Side-chain swaps in an antibody Fv designed against SsgB

Target, sporulation-specific cell division protein SsgB: MSVVEQYARAHIVTDEEDPGAVPVVLRYDPDRDPRSVRVGLPGPHEWTFSRALLERGLRAPVESGAVRVWPCGRVQAVVEFHSDNGVEVVQFESKTLVRFLRRTYTEEPVGA

Starting antibody Fv: VH: QITLKESGPTLVKPTQTLTLTCTFSGFSRSISDIDASWIRQPPGKALEWLASIYYGNLKSYNPSLKSRLTVTKDTSKNQVVLTMTNMDPVDTATYYCARMKLDDFDYWGQGTLVTVSS VL: DIQMTQSPSSLSTSVGDRVTITCRASQDVDDYVAWYQQKPGKAPKLLIYDASSLQSGVASRFSGSGSGTDFTFTISSLQPEDVATYFCQQDDGKVWTFGQGTKLEIK

Modelled complex:
């Protein structure tokens, strides 16, 4: 089984000057944990959370622990990462997240 | 059921700032869960979308008006608030708030006519 | 910026007649078109979404069809209470644009 890495551009929403869309990395490693996904943001920050949470969040707002996912209209989705330092809000095109999720199911063990 | 009601001044002078409030009633949940928009209609003309505010407080603005518009939620009052700066007589219109369901406007307020004149 | 061109601008017809109104988008909008009814002095009411889906509580005489750039709205048998202005709406996920409307009257 292979690690899925998908490079994408997303919009980080902050009160600071917005540099526009930034590179992010979506990761899935079925050998380590077939139930989780990882989002790599600029800098050293990487977030691990439930693949099921990401999938459900494309249809309706859901949250678990430090992560909230919700659809933003017809074509966008938002992932919020909550920490002691505040909330990091990342806006993706929904089709980017859908494509990533489909790839994660292609690399999942058959019959699992 | 769900109702929306716009409130604010009906007469504004040129250059003044307009503040309109949309009050939501009949909801079983907080308006923080609601996607909402402001839309206006000049007399006898087509509707024009102004601004949207989504779940999680993300905002979207009509690009031609973006520098003049601010939309916010006041969840303690179940209100969505629009501010529009530097009003001009061409901004005379009926202003509506509406709820979005995946980008379609399925509930509308009754509208409030705002006249901009000296 | 997507433009919606709606025709006719006005229509006068009889109770029981079939009414057809069209919208053309300046570029492909898939089926992301909605149709609204606005009666004089009232707020718009959503009738049709996603080009052909009937909104809950809306009478079955209203229908819509089309995809891409050409869209049609139909009233199968005009009723007296259908006197209104009808207009289409599209969105591209970021910006909403509306047709200029069709004023429907009864002869």
């Amino acid at each position: 089984m292979s690690v899925v890495e998908q490079y994408a551009r997303a919009h980080i929403v902050t009160d600071e000057e917005d540099p526009g869309a930034v590179p992010v990395v979506l990761r899935y490693d079925p050998d380590r944990d077939p139930r989780s996904v990882r989002v790599g943001l600029p800098g050293p920050h990487e977030w691990t959370f439930s693949r099921a949470l990401l999938e459900r969040g494309l249809r309706a707002p859901v949250e678990s622990g430090a992560v909230r996912v919700w659809p933003c209209g017809r074509v966008q989705a938002v992932v919020e990462f909550h920490s002691d330092n505040g909330v990091e809000v990342v806006q993706f095109e929904s089709k980017t997240l859908v494509r990533f999720l489909r790839r994660t199911y292609t690399e999942e063990p058959v019959g699992a | 059921q769900i109702t929306l009601k716009e409130s604010g001044p009906t007469l504004v002078k040129p250059t003044q700032t307009l503040t309109l409030t949309c009050t939501f009633s009949g909801f079983s949940r907080s308006i923080s869960d609601i996607d909402a928009s402001w839309i206006r209609q000049p007399p006898g003309k087509a509707l024009e979308w102004l601004a949207s505010i989504y779940y999680g407080n993300l905002k979207s603005y009509n690009p031609s008006l973006k520098s003049r518009l601010t939309v916010t939620k006041d969840t303690s009052k179940n209100q969505v608030v629009l501010t529009m700066t530097n009003m001009d007589p061409v901004d005379t219109a009926t202003y509506y708030c509406a709820r979005m369901k995946l980008d379609d406007f399925d509930y509308w307020g009754q509208g409030t006519l705002v006249t901009v004149s000296s | 910026d997507i433009q919606m061109t709606q025709s006719p601008s006005s229509l006068s017809t009889s109770v029981g007649d079939r009414v057809t109104i069209t919208c053309r988008a300046s570029q492909d909008v898939d089926d992301y078109v909605a149709w609204y009814q606005q009666k004089p002095g009232k707020a718009p009411k959503l009738l049709i979404y996603d080009a052909s889906s009937l909104q809950s509580g809306v009478a079955s005489r209203f229908s819509g069809s089309g995809s891409g750039t050409d869209f049609t709205f139909t009233i199968s048998s005009l009723q007296p209470e259908d006197v209104a202005t009808y207009f289409c709406q599209q969105d591209d996920g970021k910006v909403w644009t509306f047709g200029q409307g069709t004023k429907l009257e009864i002869k």

The site on SsgB combines a strand surface around Trp70 and Cys72 with the adjoining loop that carries Arg74. Heavy-chain Tyr54, Tyr55 and Leu58 in CDR-H2 gather around target Trp70, while CDR-H3 and the light chain surround target Arg74, which forms salt bridges with heavy-chain Asp104 and light-chain Asp50 and Asp91. Numbering is sequential along each chain and follows no antibody scheme. All structures and binding outcomes here come from a structure prediction model, and none is measured.

Trial 1 tests heavy-chain Y55M + light-chain Y32D. Heavy-chain Tyr55 rests against target Pro61, Arg68 and Trp70, and light-chain Tyr32 in CDR-L1 lies against target Arg74. The pair is predicted to impair binding, so the starting design remains the current lead. The model cannot place the variant reliably. Losing an aromatic ring from either part of the site could be responsible.

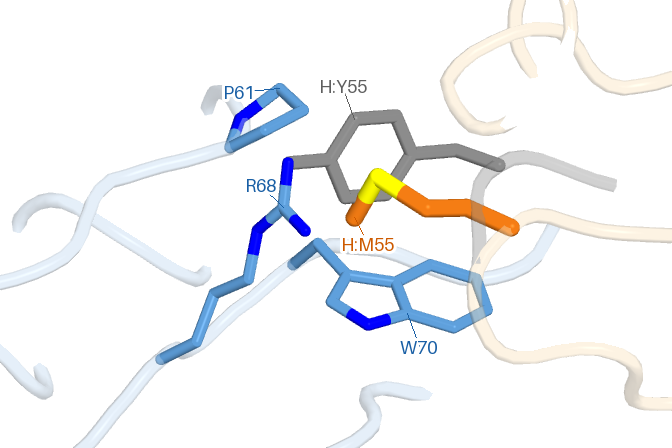
Heavy-chain Y55M is shown with target Pro61, Arg68 and Trp70, with the old side chain gray, the new one orange and target residues blue. Throughout, dashed lines are the polar contacts of just the one model drawn; the text goes by what most predictions agree on, which may be fewer bonds.

Trial 2 makes the single swap heavy-chain Y54V, at a tyrosine that contacts target Trp70 and Cys72. By the model, the variant is less likely to bind, and it is dropped. No dependable binding geometry emerges, perhaps because a short, branched valine cannot reach the surface that the ring covers.

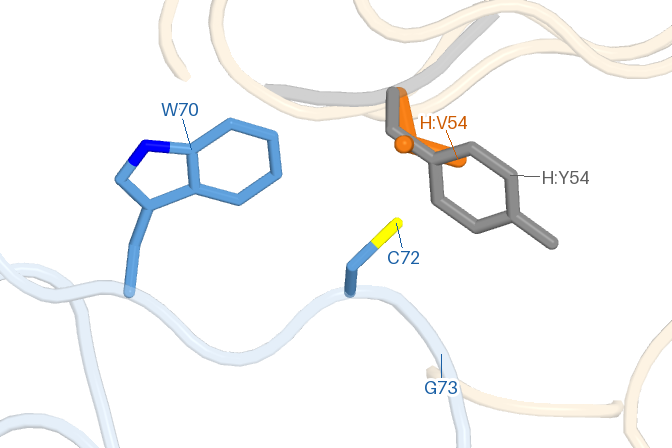
Heavy-chain Y54V is overlaid on the current lead's pose beside target Trp70, Cys72 and Gly73.

Trial 3 combines heavy-chain G56R + light-chain D91V. The CDR-H2 glycine only grazes target Trp70 and Glu80, and the CDR-L3 aspartate pairs with target Arg74. The variant is far superior by the score and becomes the current lead, carrying both swaps forward. Heavy-chain Arg56 forms a salt bridge with target Glu80 and lies against Trp70 and Arg68, despite the latter's like charge. Light-chain Val91 makes no persistent contact.

Elsewhere, light-chain Lys94 gains a hydrogen bond to the target Cys72 backbone, heavy-chain Leu58 trades target Val13 for Cys72, and heavy-chain Leu102 settles against target Arg74. An arginine filling empty space and reaching an acid is a plausible source of the gain, but the two swaps are not tested apart.

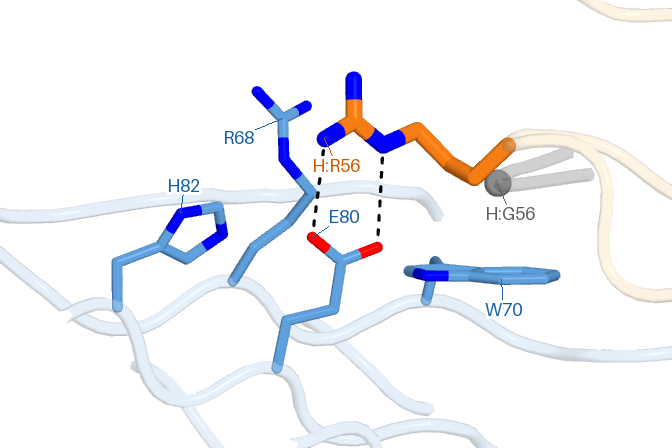
Heavy-chain G56R is shown with target Arg68, Trp70, Glu80 and His82.

Trial 4 introduces heavy-chain D103Y + light-chain G93A. The CDR-H3 aspartate touches target Gly73 and hydrogen-bonds to the Arg74 backbone, while the CDR-L3 glycine brushes target Gln76. The swaps are predicted to impair binding severely and are discarded. The model finds no convincing arrangement for the complex. A bulky tyrosine may disrupt the backbone hydrogen bond, or the added methyl may strain the light-chain loop.

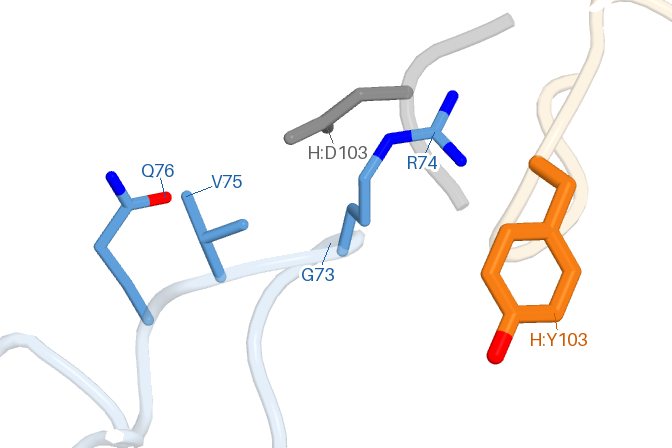
Heavy-chain D103Y is overlaid on the current lead's pose beside target Gly73, Arg74, Val75 and Gln76.

Trial 5 tests heavy-chain Y55Q + L58Y. In the current lead, Tyr55 contacts target Pro61 and Trp70 and hydrogen-bonds to target Arg68, and Leu58 sits against target Trp70 and Cys72. The model rates this variant far less likely to bind, and it is set aside. Its placement is uncertain. Glutamine can hydrogen-bond but lacks a ring's broad face, and tyrosine may be too large for the leucine's space.

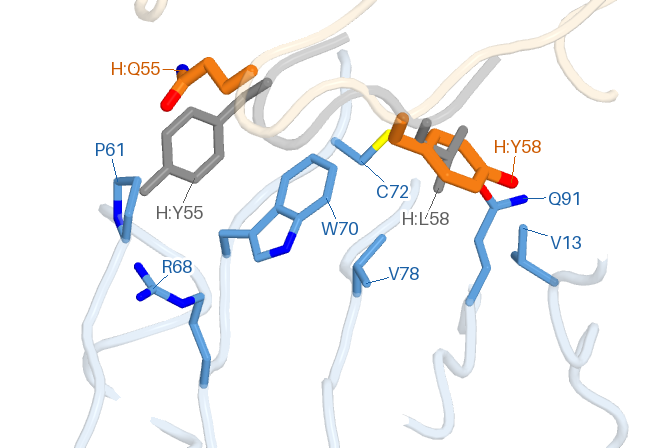
Heavy-chain Y55Q + L58Y is overlaid on the current lead's pose near target Val13, Pro61, Arg68, Trp70 and Cys72.

Trial 6 makes the CDR-H3 swap heavy-chain L102K. The leucine lies against target Arg74 and also makes a backbone hydrogen bond to it. The swap is predicted to improve binding and joins the current lead. Lysine keeps the packing, presumably through its hydrocarbon stem, but the hydrogen bond is no longer seen. These contacts do not explain the gain, particularly with a positive charge now near an arginine.

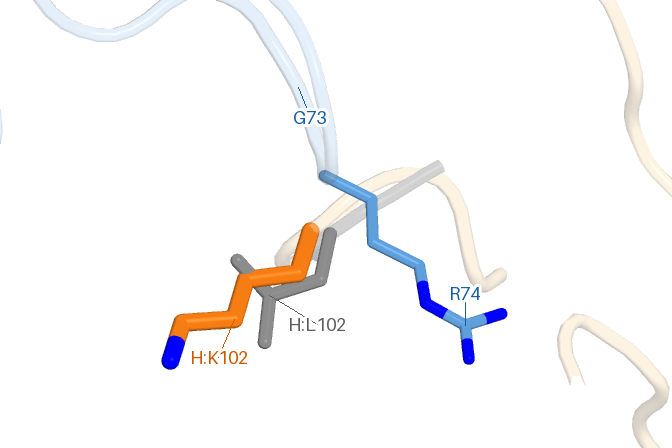
Heavy-chain L102K is shown with target Gly73 and Arg74.

Trial 7 tests light-chain W96H, at a CDR-L3 position with no lasting target contact. The result is inferior by the score, and tryptophan stays. Histidine does not engage the target either, but light-chain Lys94 loses its packing against target Gln76 and gains a hydrogen bond to target Gln91. The large ring may therefore help position its own loop.

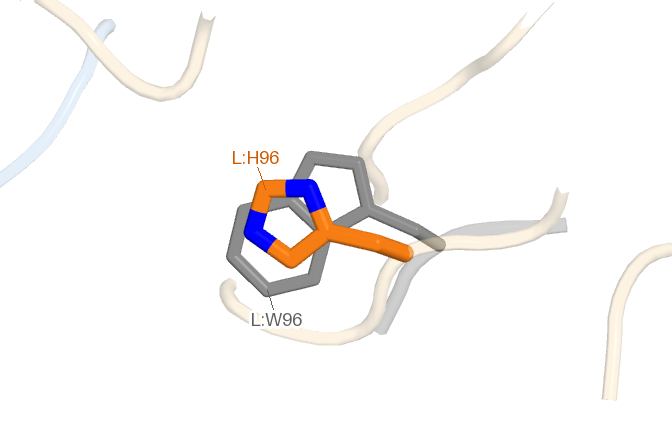
Light-chain W96H is shown, with no target residue close enough to draw.

Trial 8 introduces heavy-chain M100V in CDR-H3, where methionine has no consistent contact with SsgB. The variant is much less likely to bind, by the model, and is not kept. Valine also stays clear of the target, and heavy-chain Leu58 loses contact with target Cys72. That small change hardly explains so large a drop, which may reflect poorer packing within the antibody.

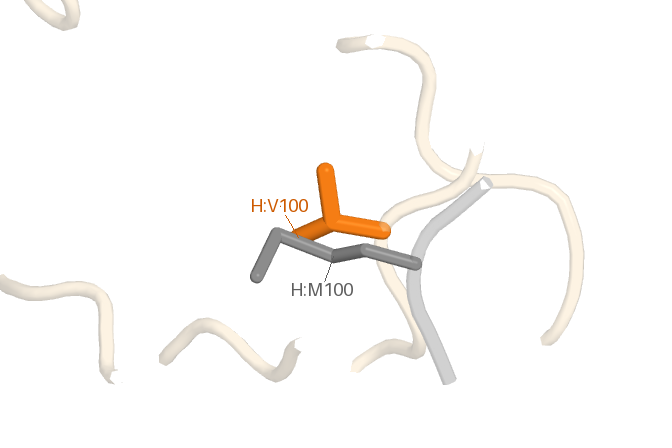
Heavy-chain M100V is shown, with no target residue in drawing range.

Trial 9 makes the swap light-chain S53T, at a CDR-L2 serine that does not steadily touch the target. Predicted binding is essentially unchanged, and the current lead stands. Threonine makes no stable contact either, so its extra methyl probably has little to act on.

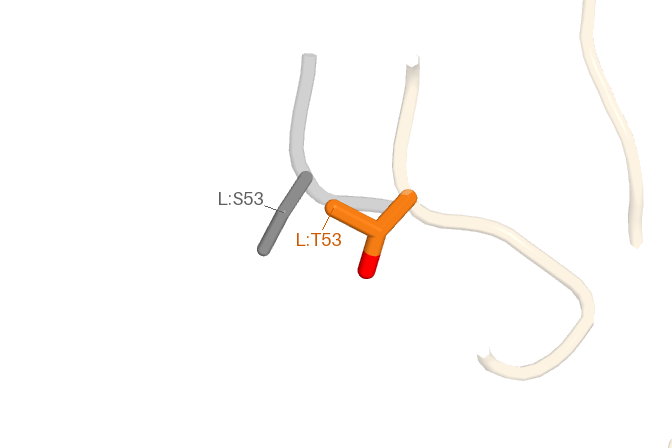
Light-chain S53T is shown, with no target residue near enough to include.

Trial 10 combines heavy-chain L58I + F105A. Leu58 now touches target Val13, Trp70 and Cys72, whereas Phe105 in CDR-H3 has no regular target contact. The pair is predicted to impair binding and is dropped. Ile58 keeps target Val13 and Cys72 but loses Trp70, and Ala105 remains out of contact. Heavy-chain Tyr54 exchanges target Trp70 for Gly73, and the hydrogen bonds from heavy-chain Tyr55 to target Arg68 and light-chain Lys94 to target Cys72 disappear. New packing of heavy-chain Arg56 against target Glu80 and light-chain Val91 against target Arg74 apparently does not compensate.

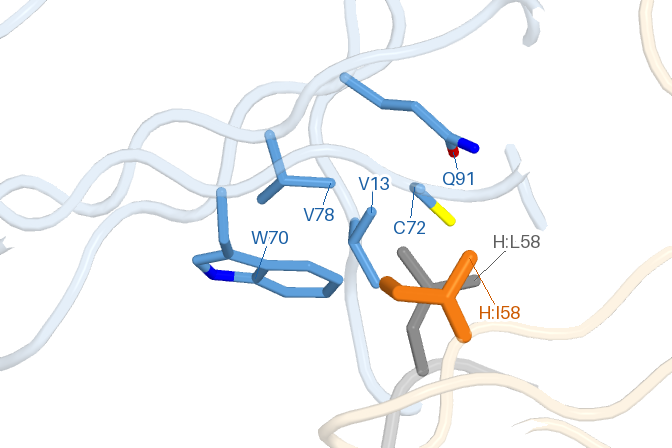
Heavy-chain L58I is shown with target Val13, Trp70, Cys72, Val78 and Gln91.

Trial 11 tests heavy-chain R29E + L58I. Arg29 in CDR-H1 has no sustained target contact, and Leu58 meets target Val13, Trp70 and Cys72. The variant is about level by the score, so neither swap is adopted. Glu29 stays off the target, while Ile58 retains the leucine's partners and adds target Val78. Heavy-chain Tyr54 again loses target Trp70. Isoleucine thus seems tolerable, which points to F105A as the likelier liability in trial 10, although L58I is not tested alone.

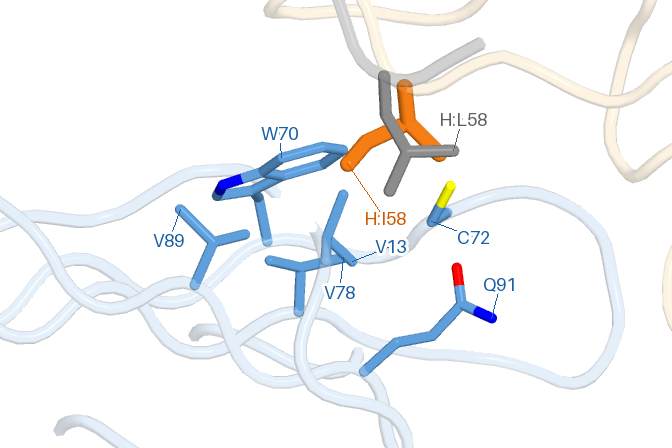
Heavy-chain L58I is shown with target Val13, Trp70, Cys72, Val78, Val89 and Gln91.

Trial 12 introduces heavy-chain D35Y + L58N. Asp35 in CDR-H1 makes no persistent contact, while Leu58 covers the target's Val13, Trp70 and Cys72 patch. The combination is far inferior by the score and is rejected. No trustworthy pose results. Polar asparagine probably suits this nonpolar patch poorly, though tyrosine at position 35 could also crowd the antibody's own loops.

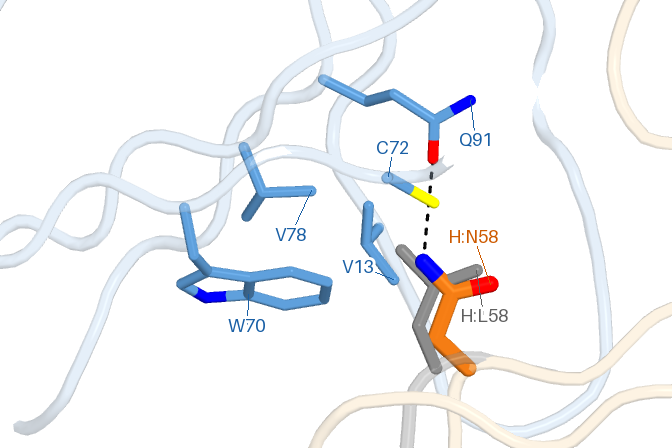
Heavy-chain L58N is shown with target Val13, Trp70, Cys72, Val78 and Gln91.

Trial 13 pairs heavy-chain Y54P + light-chain D30N. The tyrosine lies against target Trp70 and Cys72, and the CDR-L1 aspartate has no steady partner on SsgB. A large loss of binding is predicted, leaving the current lead in place. The model does not settle on a binding mode. Proline, like valine in trial 2, removes the ring and may also distort CDR-H2, but a light-chain contribution cannot be excluded.

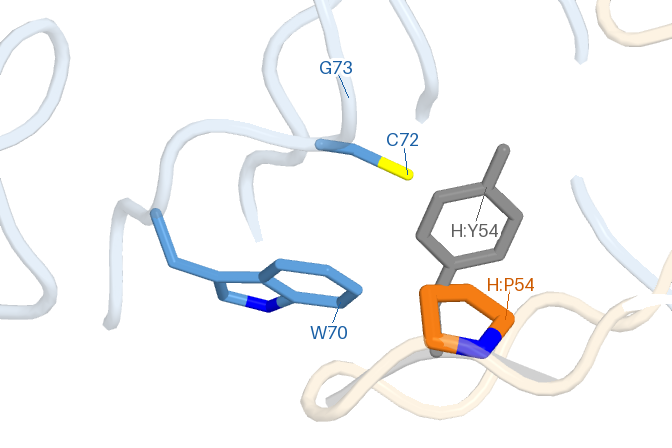
Heavy-chain Y54P is overlaid on the current lead's pose beside target Trp70, Cys72 and Gly73.

Trial 14 tests heavy-chain R56K + light-chain K94L. The arginine bridges to target Glu80 and contacts Arg68 and Trp70. The CDR-L3 lysine rests against target Cys72 and Gln76, hydrogen-bonding to Gln76 and the Cys72 backbone. By the model, the variant is far less likely to bind, and it is discarded. Its contacts cannot be assigned with confidence. Leucine has no side-chain hydrogen-bond donor, and lysine at position 56 keeps the charge but lacks arginine's flat guanidinium group, so either swap could matter.

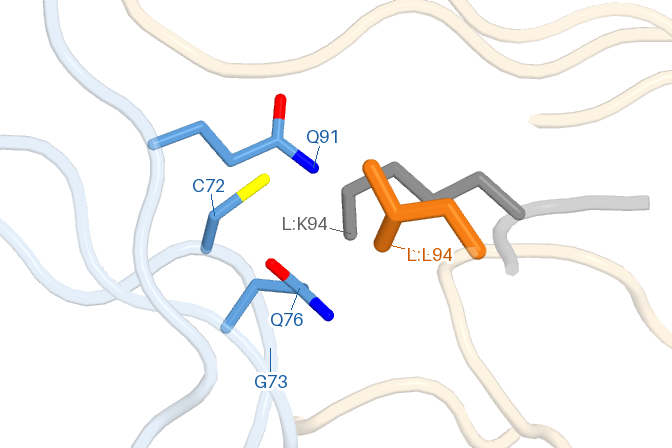
Light-chain K94L is shown with target Cys72, Gly73, Gln76 and Gln91.

Trial 15 combines heavy-chain R56S + L58K. Both original residues touch target Trp70, with the arginine also reaching target Arg68 and Glu80, and the leucine target Val13 and Cys72. The swaps are predicted to impair binding sharply and are not retained. The complex has no reliable geometry. Serine is uncharged and probably too short to reach Glu80, while lysine would bring a charge onto a nonpolar patch.

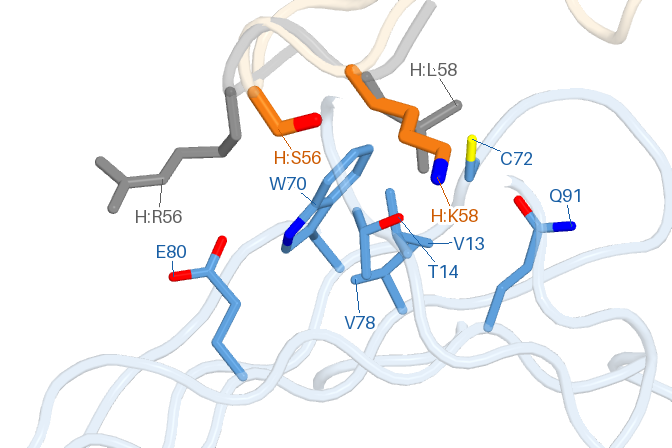
Heavy-chain R56S + L58K is overlaid on the current lead's pose near target Val13, Trp70, Cys72 and Glu80.

The best design overall is that of trial 6, carrying heavy-chain G56R + L102K and light-chain D91V. It is far superior to the start by the score, and its interface is predicted with moderate confidence.

Final antibody Fv: VH: QITLKESGPTLVKPTQTLTLTCTFSGFSRSISDIDASWIRQPPGKALEWLASIYYRNLKSYNPSLKSRLTVTKDTSKNQVVLTMTNMDPVDTATYYCARMKKDDFDYWGQGTLVTVSS VL: DIQMTQSPSSLSTSVGDRVTITCRASQDVDDYVAWYQQKPGKAPKLLIYDASSLQSGVASRFSGSGSGTDFTFTISSLQPEDVATYFCQQVDGKVWTFGQGTKLEIK

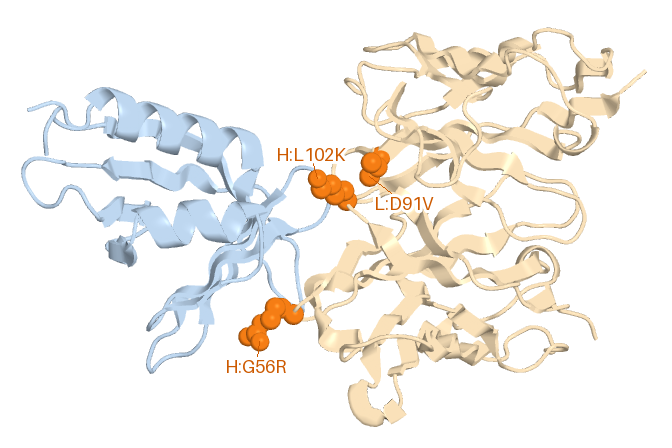
The final complex is shown with SsgB in pale blue, the antibody in pale orange and the side chains that differ from the start as orange spheres.

On the strand surface of SsgB, the predictions favor a CDR-H2 that surrounds Trp70. This means tyrosines at heavy-chain 54 and 55, an arginine at 56 that reaches target Glu80, and a medium aliphatic residue at 58, leucine or possibly isoleucine. Along target Cys72 to Gln76, they favor keeping heavy-chain Asp103 and light-chain Lys94 as hydrogen-bond partners for the backbone. Target Arg74 is met in the best design by heavy-chain Lys102, aromatic light-chain Tyr32 and acidic light-chain Asp50, without an acid at light-chain 91. Of these preferences, only those at heavy-chain 54 and 102 rest on single swaps, and the others are inferred from paired swaps or modelled contacts.

The predictions disfavor variants that remove the interface rings, put polar or bulky residues at heavy-chain 58, or replace the side chains that bond to the target backbone. They also disfavor shrinking heavy-chain Met100, light-chain Trp96 and probably heavy-chain Phe105, which may support the binding loops without steadily touching SsgB.